# A minibinder against UbiX: reading an interface through its side chains

The target was UbiX, a bacterial flavin prenyltransferase. The binding site centred on a stretch that ran from a loop through a short helix and a second loop into a strand, mixing nonpolar side chains with charged ones.

Target sequence: MNIVTAITGASGALYAQRFIQGLVAADVNVHLVISPLGRRLLADELGMDKIDLAVLAGSPRARITLYNYNDVGAKIASGSFLHDGMVIVPCSSNTLCSVAHGLGDNLISRAAGVCLKERRKLVLAHREMPLSPMDVTAYQVLTQAGAIVAPCNPGWYLNPTTISEVVDFVAGKLLDLIAVPHGLDTRWDPKNPRPPVRLFEPPIDADAPK

Starting minibinder, 64 residues: SLSDEELVAQFSGVTDTKLAFVDKDGNKYYRVDLPAFPEDKDIFYFQKTKDGAFSYVAASEIKR

Structure prediction before any mutation:
């Protein structure tokens, strides 16, 4: 199984790392591209001043290959290279809008454009707050073209108590969307609900009777 | 364009930008240390394929 993964300059480096590790745990061949602002994201959010594929993958032996962002002739940008889907996580507004307009001046936007014309699965995990009008227009264009826009909007109905659980919601949804099996606890079970998270409540009166 | 030395310097754990060897398929190998995985005692290389892509490869997995 071959999955193309792109990291661009939107907040959410942990979503990318956890998603890649989900692919590696499923023995997927990962084809990775990182934009210049995606490299800055890895430095800012993960402290990864130099690229460390083994840390991203959680293994020094993962089948992960990094392609040059400027190499628009790379095999992952060719219709003749068969793969099982592409995920852009996180996806910046610049990348979102570039793909929506059919731009192909870099490897990420070109590979995404090939997915659209070949009718291959393309998932864009857009992250932005608030959305611009251009983001909304791009959502409409991309979804009408058959892409999946899956914003980095973690659900809270699983009552997460850790940052890892919040990250896992997004990563697990992305793995589900590209049909990669995973063991992340990301599905609602009405028979075994987690207790509600009670945070930011006023303190209980310490002077209350014993 | 970046030289091979400049390219490999962008990756974590590359301790020597000097080319270590080239295999029969034209892939270039550079010595790398991966301290985040101390339990794995193998020697690792940063591999640059002839097509310009990059990965880490354990020495035991290289066919020279």

All structures and outcomes below were predicted by a structural model, so the effects are plausible but have not been confirmed by measurement. Each round made one or two substitutions in the working design, meaning the best design up to that point, and was judged against it.

## The target's proline loop and the binder's framework

Round 1 tried F44I in the binder's third strand, and predicted affinity fell sharply. Phe44 had rested against Pro60 and Arg61 in a loop of the target. A flat aromatic ring generally fits well against a proline ring and the long side chain of arginine, whereas isoleucine is shorter and branches near the backbone. Loss of that fit was a likely cause, although the variant could not be placed reliably on the target, leaving its contacts unknown. The starting sequence remained the working design.

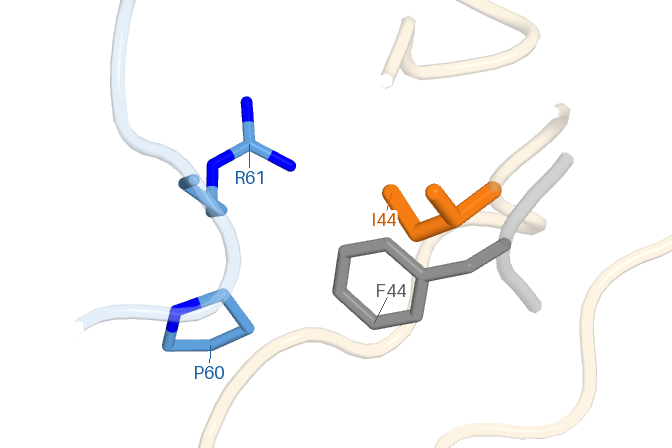
Close-up of F44I, with the old side chain in gray, the new one in orange and target residues Pro60 and Arg61 in blue. Here and below, any dashes link polar atoms that lie close in one sampled model; the text follows the consensus of the predictions, so the two can differ.

Round 2 introduced A9S+V22T, which was predicted to stabilize the complex. Ala9, in the binder's first helix, had only grazed target Lys50, while Ser9 made a backbone hydrogen bond to it. Position 22, in the binder's first strand, had no lasting contact as either valine or threonine. Elsewhere, binder Leu34 and Asp40 settled against target Pro60. The new contacts may have explained the gain, but neither substitution was tested alone. Both were carried forward.

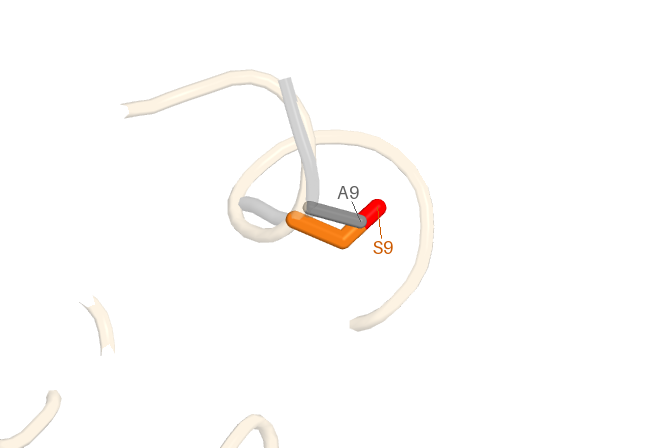
Close-up of A9S, with no target residue near enough to be drawn.

With Q47V in round 3, predicted binding was improved. Neither glutamine nor valine at this position in the binder's third strand engaged the target consistently. Binder Phe37 even lost contact with target Val55, and binder Tyr56 lost its hydrogen bond to the backbone of target Ile51, so the contacts did not explain the gain. Valine favors strand conformations and may have steadied the binder's fold. Val47 joined the working design.

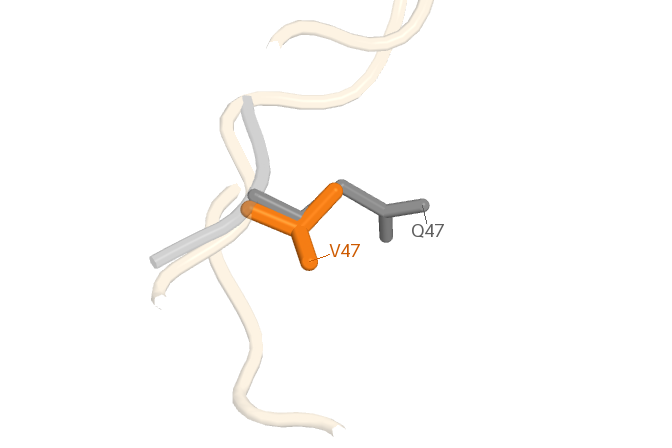
Close-up of Q47V, with no target residue within drawing distance.

## Around the target's short helix

Round 4 combined two loop substitutions, L34R+A36Q, and gave a poorer predicted binder. Binder Leu34 had lain against target Ala54 and Pro60, but Arg34 kept only the alanine contact. Binder Gln36 pressed against target Val55, which Ala36 had scarcely reached. A charged arginine probably suited this nonpolar patch less well than leucine, though the effects of the two substitutions could not be separated. Neither was kept.

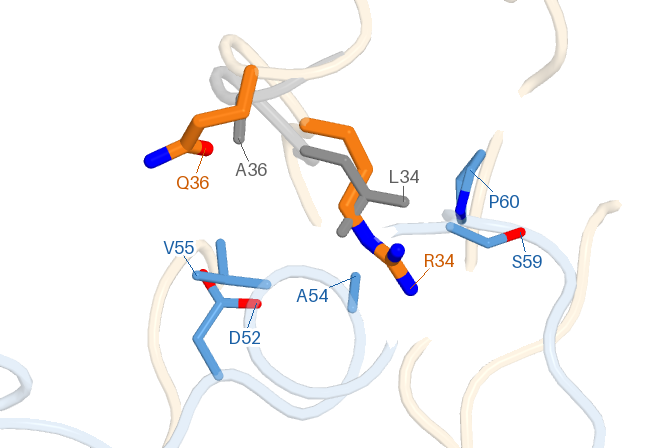
L34R+A36Q shown with target residues Asp52, Ala54, Val55, Ser59 and Pro60.

In round 5, V8I+S12G left predicted binding essentially unchanged. Position 8 in the binder's first helix made no persistent contact before or after. Binder Ser12 had touched target Lys50 and Asp52 and formed a hydrogen bond to the aspartate. Glycine gave these up but preserved the backbone hydrogen bond with target Ile51. Binder Gln10 also lost its hydrogen bonds to target Arg39 and Ile51. These losses had little net effect, suggesting that the contacts were dispensable or somehow offset. The working design stayed as it was.

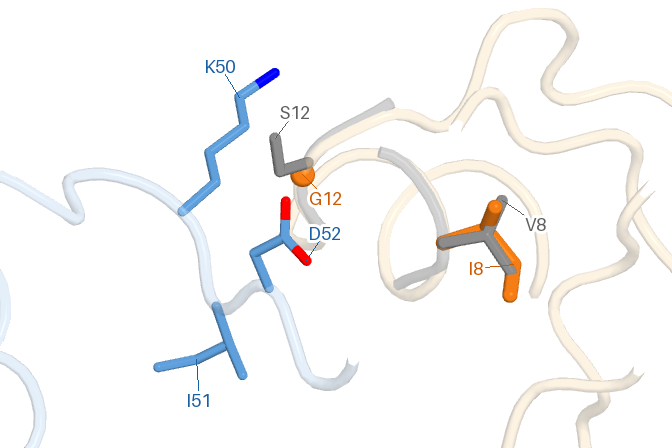
V8I+S12G shown with target residues Lys50, Ile51 and Asp52.

## The binder's strands and first helix

Round 6 made F46L in the third strand, and predicted affinity rose. Neither side chain held a contact with the target, but other binder residues gained some: Phe11 met target Leu53, Phe37 returned to target Val55, and Phe44 lay against target Arg61 as it had at the start. The smaller, still hydrophobic leucine may have let the binder adjust so that these rings sat more snugly. Leu46 was carried forward.

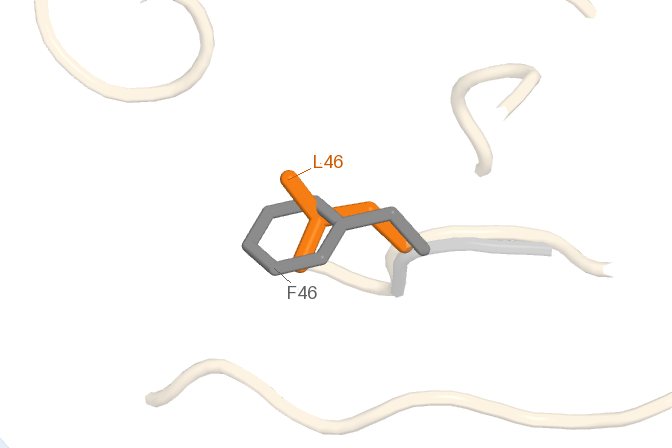
Close-up of F46L, with no target residue close enough to appear.

T49D followed in round 7, with no appreciable change in predicted affinity. The position lay farther along the same binder strand, and neither threonine nor aspartate kept in touch with the target. The added negative charge apparently found no partner there, and Thr49 was retained.

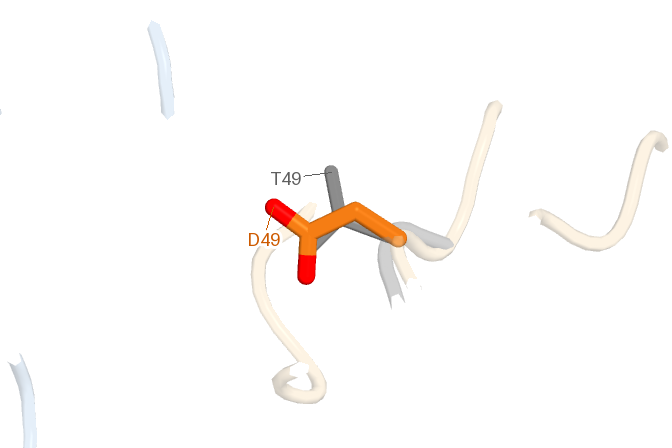
Close-up of T49D, with no target residue near enough to be shown.

Round 8 placed Q10Y in the first helix, and predicted binding was about the same. Like Gln10, binder Tyr10 formed a backbone hydrogen bond with target Ile51, an interaction that needs no particular side chain. Binder Tyr56 exchanged a hydrogen bond to the backbone of target Leu53 for one to that of Ser59, and gained contact with target Pro60 and Ile64. Meanwhile, binder Phe37 drew away from target Val55, and binder Phe44 from target Arg61. The gains and losses may have cancelled, and the substitution was not adopted.

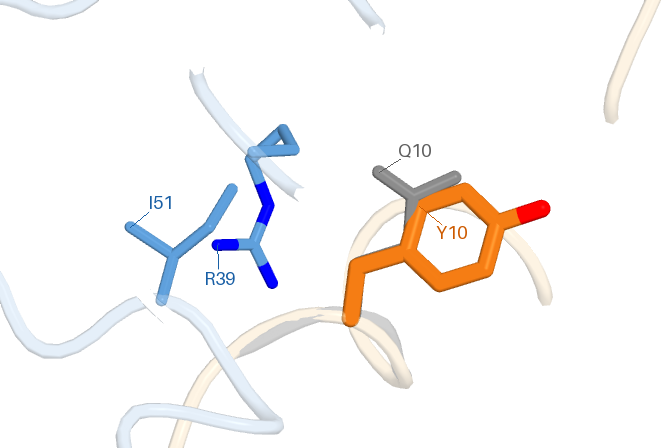
Q10Y shown with target residues Arg39 and Ile51.

The pair in round 9, F44P+F54L, was predicted to destabilize the complex severely. Binder Pro44 lost the hold that phenylalanine had on target Pro60 and Arg61. In the binder's fourth strand, Leu54 preserved the backbone hydrogen bond with target Leu66. Binder Phe37, Asp40 and Tyr56 also lost interactions, although Ser12 gained a hydrogen bond to target Asp52. Proline lacks both an aromatic face and the amide hydrogen used in strand pairing. Together with round 1, this made F44P the likelier cause, though it was not isolated. Both substitutions were discarded.

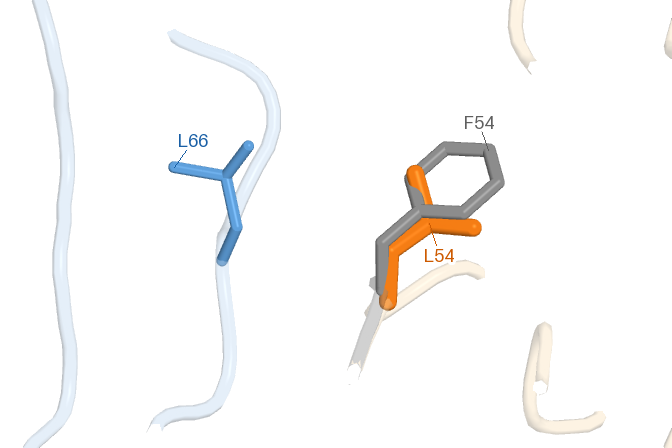
The F54L substitution shown with target residue Leu66.

Round 10 tested A58P in the fourth strand, and predicted affinity held roughly level. Binder Ala58 had only brushed target Arg61, while Pro58 rested against it. The closer contact brought no clear benefit, but the result suggested that the cost of a proline depended on where it sat. The working design kept alanine.

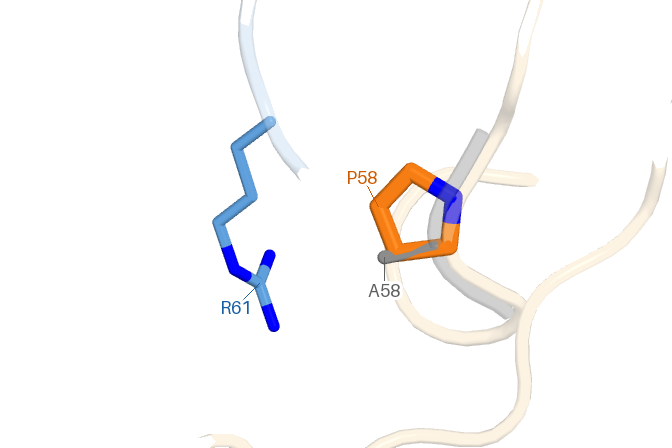
A58P shown with target residue Arg61.

## The binder's loops and neighboring strands

In round 11, the loop substitution F11H reduced predicted binding. Binder Phe11 had nestled among target Ile51, Leu53 and Leu66, whereas His11 reached only Ile51. Histidine is aromatic too, but it is smaller and more polar, and it probably covered this hydrocarbon surface less effectively. Phe11 stayed.

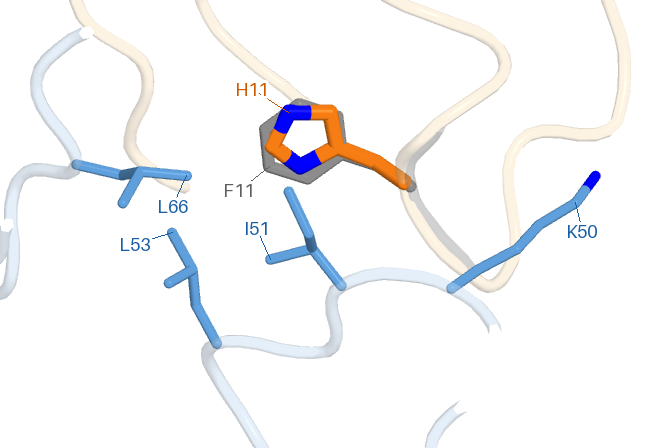
F11H shown with target residues Lys50, Ile51, Leu53 and Leu66.

Round 12 made E61N and gave a comparable predicted binder. Glu61, in a binder loop, had formed a salt bridge with target Arg61, which the shorter, neutral asparagine hardly touched. Binder Asp40 and Asp42 also paired with that arginine, so the glutamate's charge may have been redundant. The substitution was not carried forward.

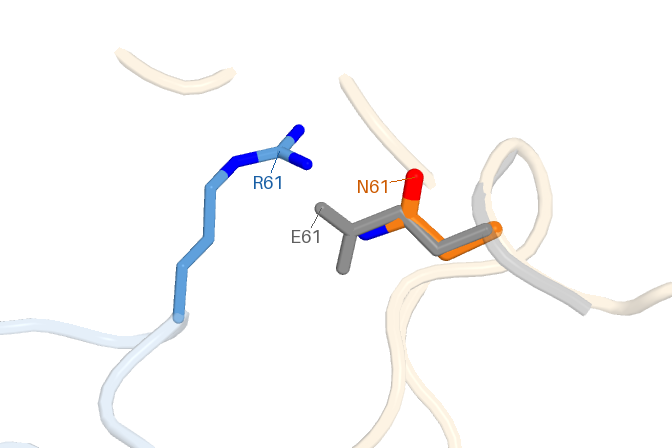
The binder's E61N shown with target residue Arg61.

Predicted binding was much the same after N27D in round 13. This position in the binder's second strand had no sustained target contact as either amide or acid. As in round 7, an extra negative charge outside the contact surface seemed to matter little, and the working design was left alone.

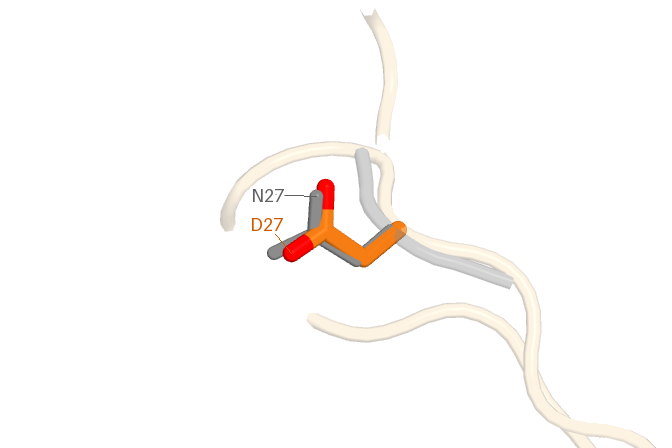
Close-up of N27D, with no target residue in range to be drawn.

Round 14 introduced F37Q, and predicted affinity fell. From its binder loop, Phe37 had spread across target Ala54, Val55, Gly58, Ser59 and Pro60. Gln37 touched only the proline. Binder Leu34 also lost contact with target Ala54, and binder Asp40 with target Pro60. A broad ring probably covered these small residues, and supported its neighbors, better than a flexible polar chain could. Phe37 was retained.

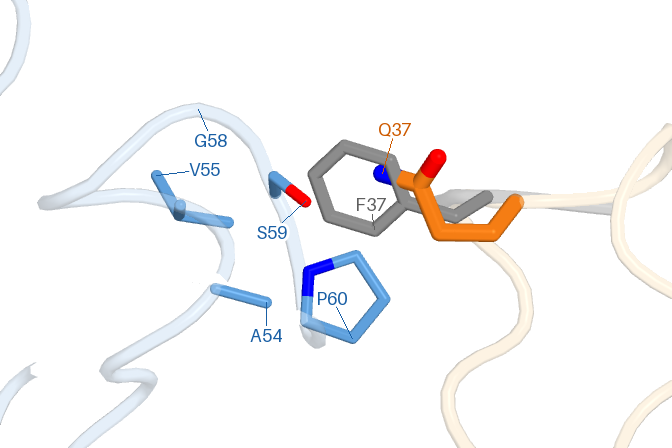
F37Q shown with target residues Ala54, Val55, Gly58, Ser59 and Pro60.

Round 15 changed the fourth strand with F54T+Y56F, leaving predicted binding nearly unchanged. Binder Thr54 kept the backbone hydrogen bond with target Leu66, as leucine had in round 9. Without a hydroxyl, binder Phe56 lost the hydrogen bond to the backbone of target Leu53, but its ring still met target Leu53 and Ala54 and now reached Pro60 and Ile64. Binder Glu61 gained close contact with target Arg61 while binder Phe44 lost it, and binder Phe37 parted from target Val55. These exchanges appeared to balance, and the pair was not adopted.

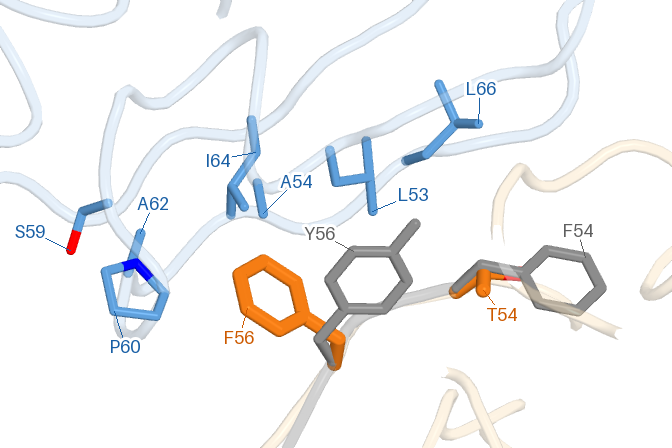
F54T+Y56F shown with target residues Leu53, Ala54, Ser59, Pro60, Ala62, Ile64 and Leu66.

## The interface as a whole

The best design was the one reached in round 6, carrying A9S+V22T+F46L+Q47V. It was a far better predicted binder than the start, and its interface was modelled with confidence. Of its substituted residues, only Ser9 consistently contacted the target.

Final sequence: SLSDEELVSQFSGVTDTKLAFTDKDGNKYYRVDLPAFPEDKDIFYLVKTKDGAFSYVAASEIKR

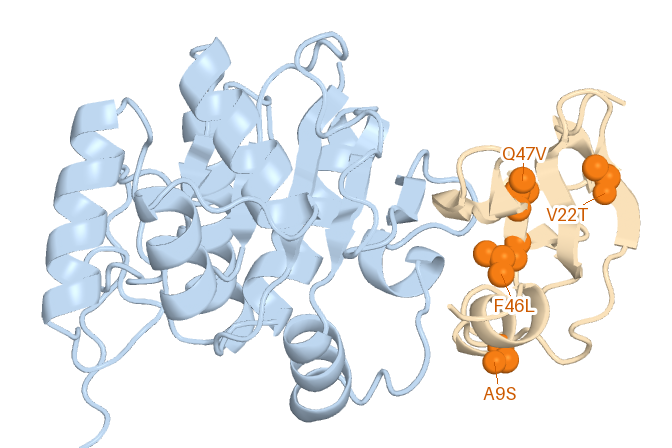
The whole final complex, with the target in pale blue, the binder in pale orange and the side chains that differ from the start as orange spheres.

The predictions favored phenylalanine at binder positions 11, 37 and 44. Phe11 covered target Ile51, Leu53 and Leu66, Phe37 spanned the patch around target Ala54 and Pro60, and Phe44 lay against target Pro60 and Arg61. Binder Leu34 and an aromatic ring at position 56 extended this nonpolar cover. Acidic binder residues surrounded target Arg61, though Glu61 was replaceable and Asp40 and Asp42 were never varied.

Backbone hydrogen bonds tied binder positions 10 and 12 to target Ile51, and binder position 54 to target Leu66, with little apparent demand on the side chain. Away from the contact surface, the predictions preferred leucine at binder position 46 and valine at 47, and they favored Ser9 and Thr22 as a pair. They disfavored polar replacements for binder Phe11 or Phe37, the combination of Arg34 and Gln36, and above all the variants that lacked the aromatic ring at position 44.